User: The target is a NIPSNAP family protein from Rhizobium: MITCHLRYIIDAYKIAEFEDYARRWIPIVNRMGGTHHGYFLPSEGASNVAVALFSFPSFTAYEAYRNRMAADAECQATLELEAKNRSIISYERSFMRPVLG

The starting minibinder is: GPDRRVTRADIRRSAREARERSRDPRIEPIFARQAERVRERLGSNPAPAEDALALARVRRADYVAENILGNPFAGIQ

The predicted pose of the binder on its target:
Amino acid sequence: MITCHLRYIIDAYKIAEFEDYARRWIPIVNRMGGTHHGYFLPSEGASNVAVALFSFPSFTAYEAYRNRMAADAECQATLELEAKNRSIISYERSFMRPVLG
Amino acid sequence: GPDRRVTRADIRRSAREARERSRDPRIEPIFARQAERVRERLGSNPAPAEDALALARVRRADYVAENILGNPFAGIQ
């Protein structure tokens, strides 16, 4: 089991656009063999930092997901919309070993 | 720059080109040696080595997409 951690710097004037992006992406990961743990948006603290966490059984499963999403029309449309909105200023992706209870 | 629009076609092309360039034979021996060292540590179980190679391929494809093909958000999901 591996967990993908994403830390986003987002445009604080575009939180609604980022939330829409996140709501679209959660079911995509879930139907492509992953388990999405959610996006975590600013509430108290920094106004422009968000985090996402999702897991796959292995890096091999993650690679299969990346290949499937690249050819998937819903993923392409979601990424195109984000490219237009530009709610994400920068990101950092890392992989972690999960401990989930 | 940051003002360039990324289209659905750009995403498909970037993903395809990155995968093709990541299969360069000159690069694969490096990953194979890395996987071999992992297998030696784990004994005769080859699954962890294949898994390490899968991650390496994804990271390399993202690098190509971001730094050569001009898609700075290849891994943003």

Advisor: Every structure and binding effect discussed here is a computational prediction, not a measurement.

User: Binder Arg59, in helix 3, sits near the like-charged target Arg93. With the substitution Arg59Trp, would predicted binding suffer?

Advisor: No, it would hold steady. Trp59 finds no lasting contact, and binder Arg8 loses its backbone hydrogen bond to target Glu80. Removing the repulsion apparently gains little, and the starting design remains the current lead.

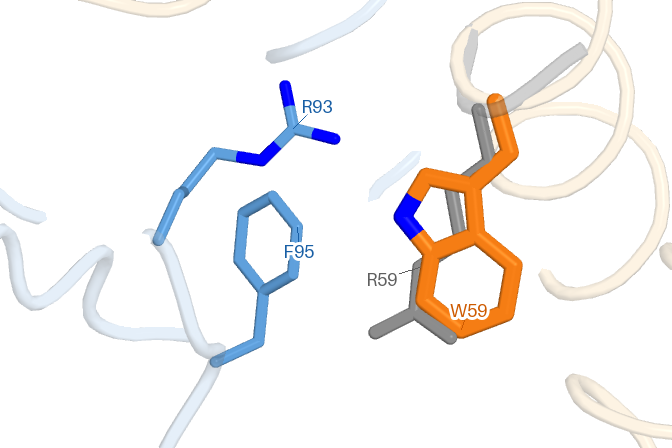
Arg59Trp near target Arg93 and Phe95, with the old side chain gray, the new one orange and target residues blue. Here and below, any dashes link polar atoms that lie close in one sampled model; only those that persist from model to model count as bonds in the text.

User: Binder Asp51, in helix 3, lies against target Ser58 and Phe59, hydrogen-bonding to Thr60 and the backbone of Phe59 and Thr60. Judge Asp51Tyr: does predicted binding drop?

Advisor: Yes, it drops, and the mutant cannot be placed reliably. A small carboxylate suits the exposed backbone amides at the start of a target helix, and a bulky ring probably cannot replace it. Asp51 stays.

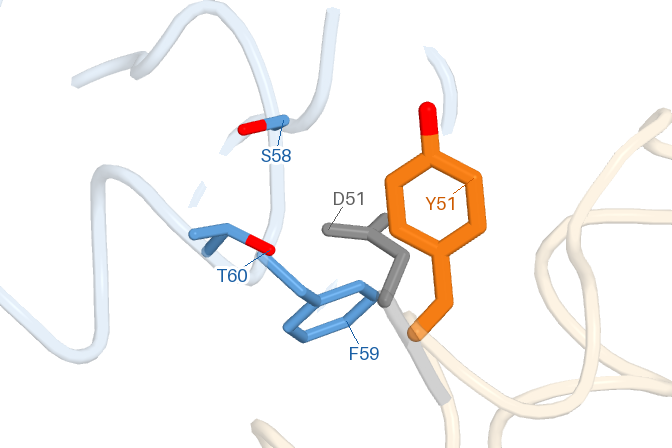
Asp51Tyr with target Ser58, Phe59 and Thr60.

User: The binder's last residue, Gln77, touches target Trp25, Arg66 and Met69, and its backbone hydrogen-bonds to Tyr8 and Tyr39. Does Gln77Pro improve or worsen modelled binding?

Advisor: Neither; it looks neutral and is not kept. Pro77 rests against target Trp25, Met69 and Leu79, while binder Ile76 gains contact with target Tyr8. Nonpolar packing may offset the lost hydrogen bonds.

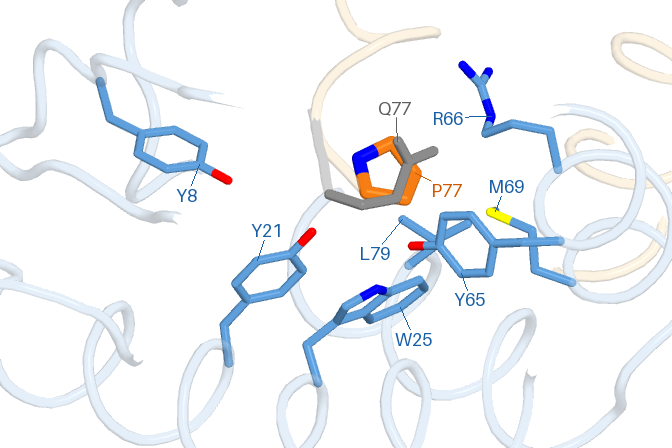
Gln77Pro among target Tyr8, Tyr21, Trp25, Tyr65, Arg66, Met69 and Leu79.

User: Binder Glu66, in helix 3, hydrogen-bonds to target Tyr91. Should Glu66Tyr go into the affinity-maturation round?

Advisor: No; it is predicted to undermine binding. No dependable binding arrangement emerges. The ring may be too large here, and is a poorer hydrogen-bond acceptor than a carboxylate.

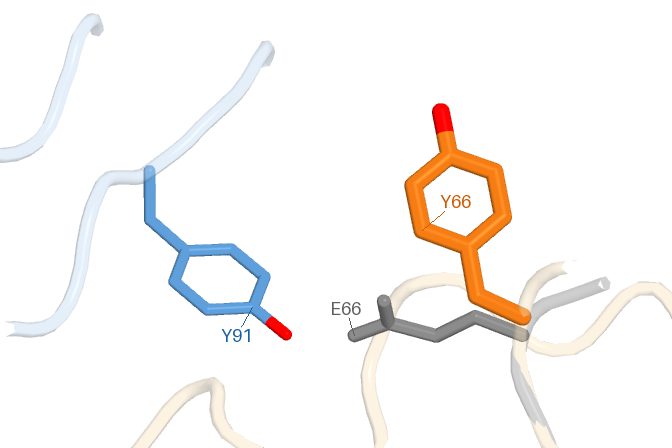
Glu66Tyr beside target Tyr91.

User: What verdict would you give Arg59Glu, which reverses the binder's charge next to target Arg93?

Advisor: Neutral; predicted binding is flat. Glu59 only grazes Arg93, forming no salt bridge, so charge seems to matter little here. At the binder's tail, Gln77 takes over Ile76's backbone hydrogen bond to target Tyr21 and gains contact with Phe54 and Tyr65. The current lead stands.

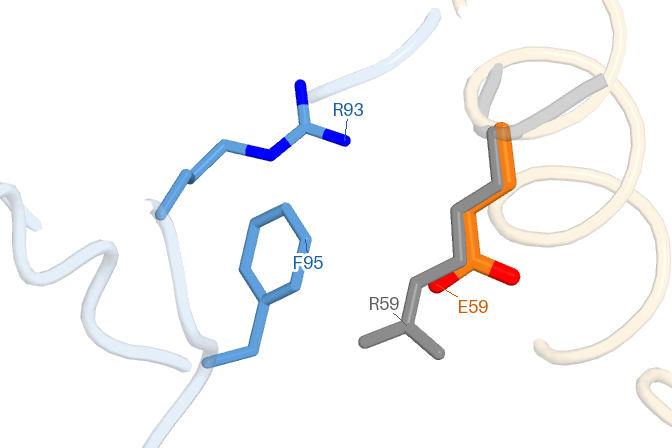
Arg59Glu near target Arg93 and Phe95.

User: Binder Arg5, in the opening loop, leans on target Lys84. Is the Arg5Gln mutant a weaker or stronger partner?

Advisor: Neither, in the predictions. Gln5 hardly reaches Lys84, suggesting that the original contact contributes little. Arg5 stays.

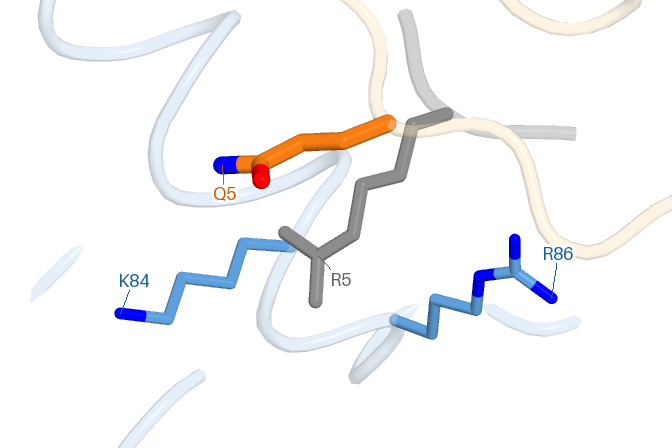
Arg5Gln near target Lys84 and Arg86.

User: Binder Ala54, in helix 3, nestles against target Phe59, Thr60 and Glu63. If Ala54Val were made, would binding suffer?

Advisor: Yes, it is expected to, and the mutant's position on the target becomes uncertain. Branched valine probably crowds a spot sized for a methyl group, and it also suits helices less well. Ala54 stays.

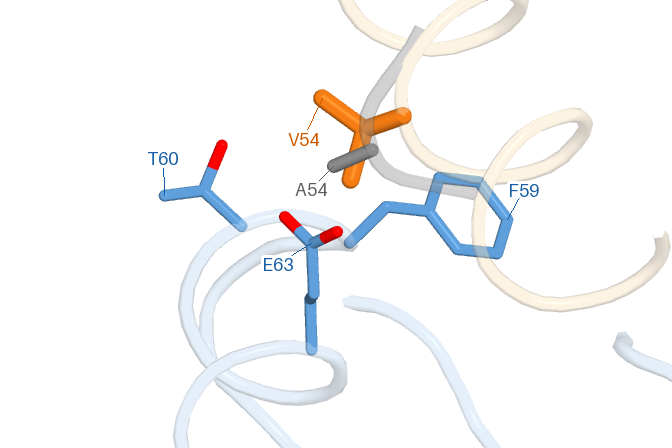
Ala54Val against target Phe59, Thr60 and Glu63.

User: Binder Arg8, in helix 1, touches target Gln76 and Ala77 and makes a salt bridge and backbone hydrogen bond with Glu80. Binder Arg59 neighbours target Arg93. Judge Arg8Asp with Arg59Tyr: does predicted binding drop?

Advisor: No, it holds steady. Asp8 merely touches target Glu80, and Tyr59 meets target Phe95. The binder's front end loosens its contacts with target Gln76 and Ala83, while its tail rearranges. The salt bridge may be dispensable, or the changes may cancel. Neither substitution is kept.

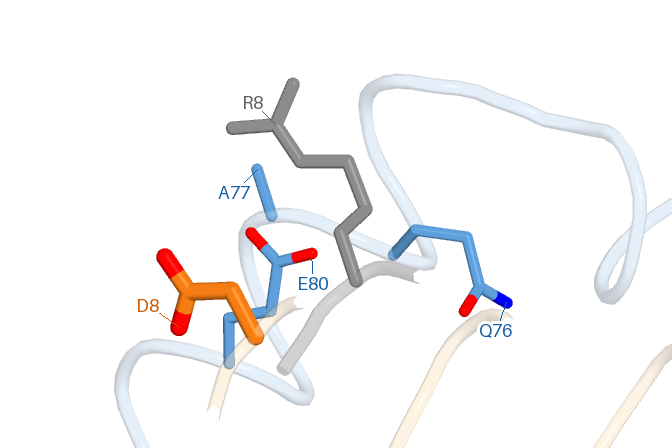
Arg8Asp with target Gln76, Ala77 and Glu80.

User: Arg59Lys keeps the binder's positive charge near target Arg93. Does it improve or worsen modelled binding?

Advisor: Neither. Lys59 just brushes Arg93, consistent with a tolerant position, and the current lead is unchanged.

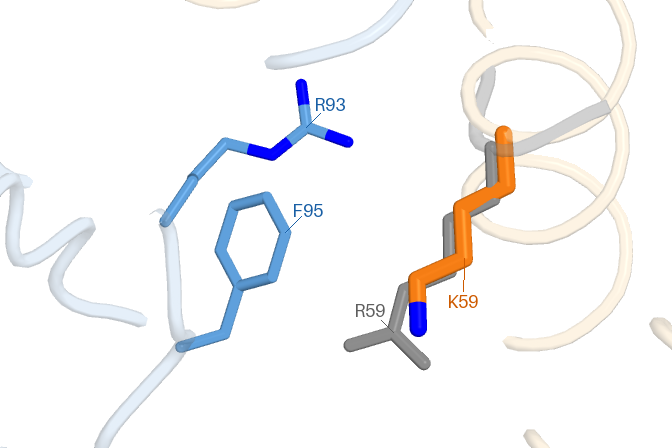
Arg59Lys near target Arg93 and Phe95.

User: Should Arg5Ile, replacing the binder side chain that leans on target Lys84, go into affinity maturation?

Advisor: It is optional; computed binding seems unaffected. Ile5 has no stable partner. Binder Asp3 gains a salt bridge to target Arg86, while binder Arg8 loses its backbone bond to target Glu80 and binder Phe73 leaves target Tyr91. The opening loop seems able to shift at little cost. Arg5 stays.

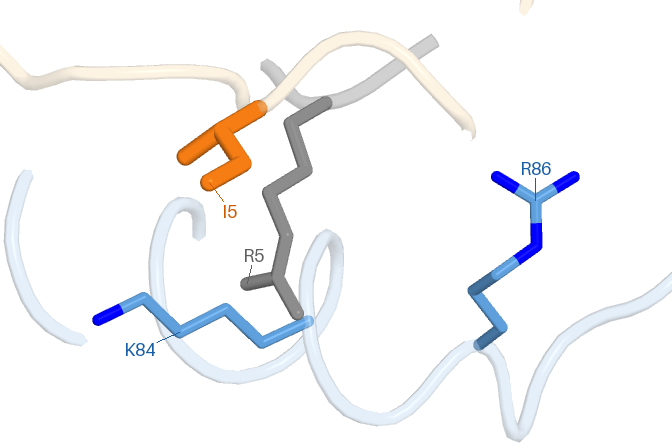
Arg5Ile near target Lys84 and Arg86.

User: Binder Arg4, in the same loop, only skims target Arg86. What is your verdict on Arg4Met?

Advisor: Neutral; predicted binding is level. Met4 also skims Arg86, and binder Arg8 again loses its backbone bond to target Glu80. Position 4 is probably too peripheral to matter, and the substitution is set aside.

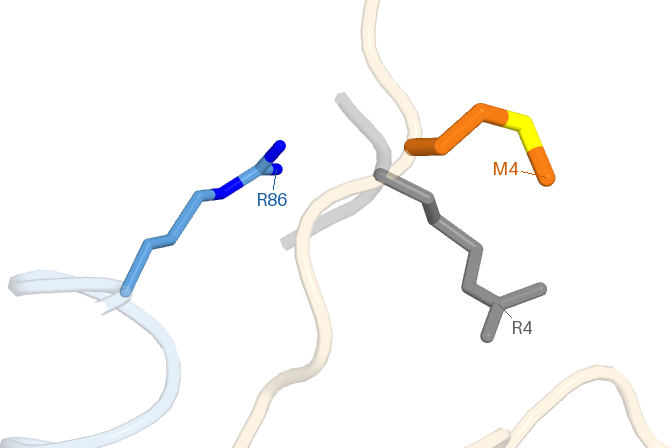
Arg4Met near target Arg86.

User: Binder Ala47, in the loop before helix 3, makes no lasting target contact. Is the Ala47Val mutant a weaker or stronger partner?

Advisor: Stronger, the predictions suggest. Val47 reaches target Phe59, which binder helix 3 already touches. The larger nonpolar side chain probably covers more of that ring. This mutant becomes the current lead.

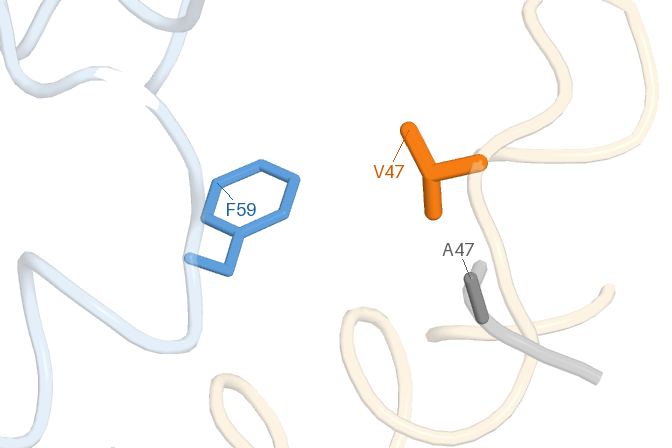
Ala47Val beside target Phe59, with the old binder laid onto the new pose.

User: Binder Asn45, in that loop too, rests on target Arg97. If Asn45His were added, would predicted binding suffer?

Advisor: No, it would actually improve. His45 keeps the Arg97 contact, adds one with target Ile2 and hydrogen-bonds to the backbone of target Met1. Imidazole offers a broader, still polar surface, which may outweigh binder Gln77 losing its backbone bonds to target Tyr8 and Tyr39. The current lead now carries Val47 and His45.

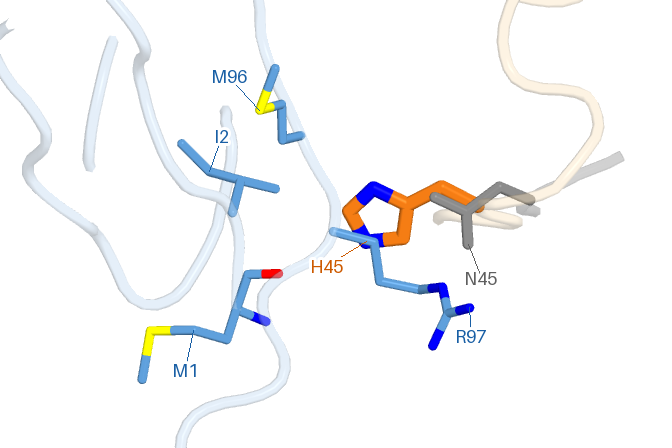
Asn45His with target Met1, Ile2, Met96 and Arg97.

User: In the current lead, binder Arg5 grazes target Arg86 and binder Arg59 grazes target Arg93. Judge Arg5Glu with Arg59Leu: does predicted binding drop?

Advisor: No, it holds steady. Glu5 finds no consistent partner, and Leu59 still only grazes Arg93. In the binder's tail, Gln77 gains backbone hydrogen bonds as Ile76 loses them, and Ile76 leaves target Ile88. Both substituted positions again look permissive, and neither change is kept.

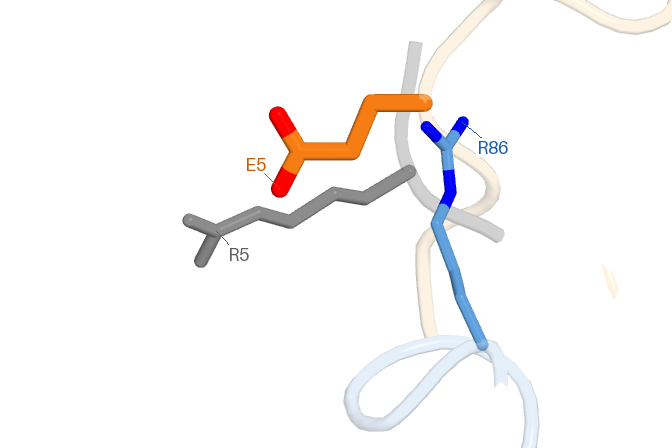
Arg5Glu near target Arg86.

User: Binder Gly75, in the tail, hydrogen-bonds through its backbone to target Tyr91. Does Gly75Lys improve or worsen modelled binding?

Advisor: Neither; it looks neutral. Lys75 lies along target Arg93. Target Tyr91 loses its bonds to binder positions 66 and 75 but gains one from the backbone of binder Pro72. These and other small shifts appear to balance, so Gly75 stays.

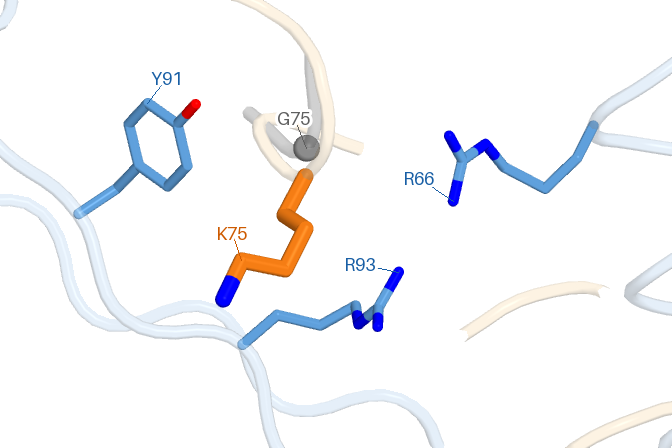
Gly75Lys with target Arg66, Tyr91 and Arg93.

User: In the current lead, binder loop residue Arg23 has no stable target contact, and Phe73, in the tail, scarcely touches target Ile88. Should Arg23Gly with Phe73His go into affinity maturation?

Advisor: Yes; the pair is predicted to boost binding greatly and becomes the current lead. His73 packs against target Ile88 and Tyr91 and hydrogen-bonds to the backbone of Ile89, which phenylalanine's ring cannot do. Gly23 makes no lasting contact, while binder Val6 and Arg8 lose packing against the target. The new hydrogen bond is a plausible cause, but Gly23 could reshape its loop, and no mutant separates the two.

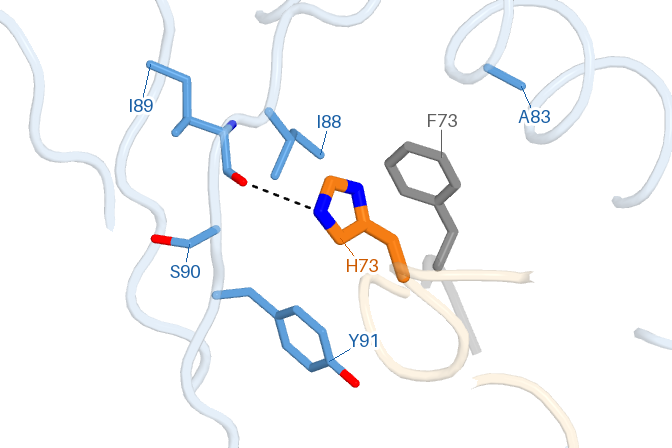
Phe73His with target Ala83, Ile88, Ile89, Ser90 and Tyr91.

User: Binder Arg41, in helix 2, lightly brushes target Arg93 and Ser94. What verdict would you give Arg41Asn?

Advisor: Neutral; predicted binding is flat. The shorter Asn41 holds no contact, so those light touches probably add little. Arg41 stays.

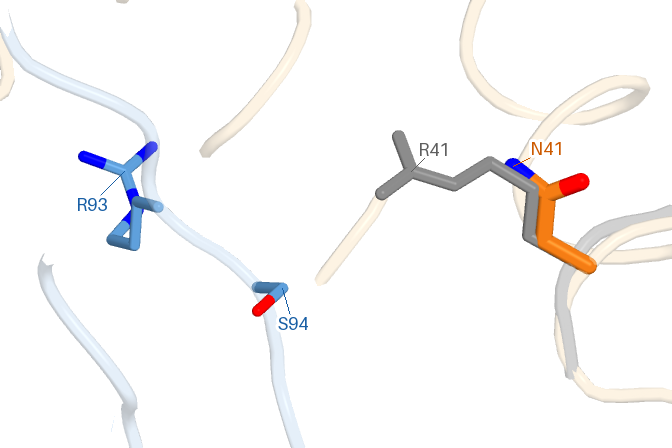
Arg41Asn near target Arg93 and Ser94.

User: Which design is best overall, and what does this target want?

Advisor: The best carries Arg23Gly, Asn45His, Ala47Val and Phe73His. It is predicted to bind far better than the starting design, with a confidently modelled interface.

Its sequence is: GPDRRVTRADIRRSAREARERSGDPRIEPIFARQAERVRERLGSHPVPAEDALALARVRRADYVAENILGNPHAGIQ

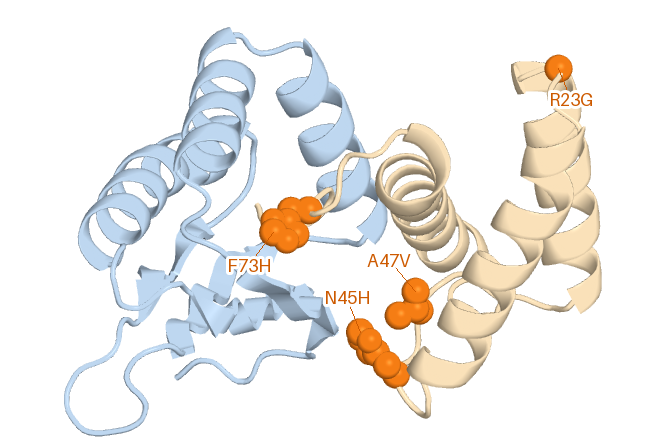
The final complex, with the target pale blue, the binder pale orange and side chains that differ from the start as orange spheres.

The predictions favor an interface built on binder helix 3. Asp51 supplies a small hydrogen-bond acceptor for target Phe59 and Thr60, and Ala54 fits closely against target Thr60 and Glu63. Binder Arg57 pairs with target Glu63, binder Val58 lies on target Tyr62, and binder Asp62 bridges target Arg66 and Arg93, though these three are untested. Binder Glu66 hydrogen-bonds to target Tyr91.

Around target Phe59, the predictions favor nonpolar cover, supplied by binder Leu42, Val47 and Leu55, with His45 nearby against target Arg97. In the tail they favor, at least alongside Gly23, a polar ring at position 73 that can bond to the target's Ile89 backbone. Nonpolar binder Ile76 sits among target Tyr8, Tyr21, Leu79, Ile88 and Tyr91.

The substitutions tried at binder positions 4, 5, 8, 41, 59, 75 and 77 offer no predicted gain, even those reversing a charge. What the predictions argue against is added bulk where helix 3 meets the target closely: tyrosine at 51 or 66, and valine at 54.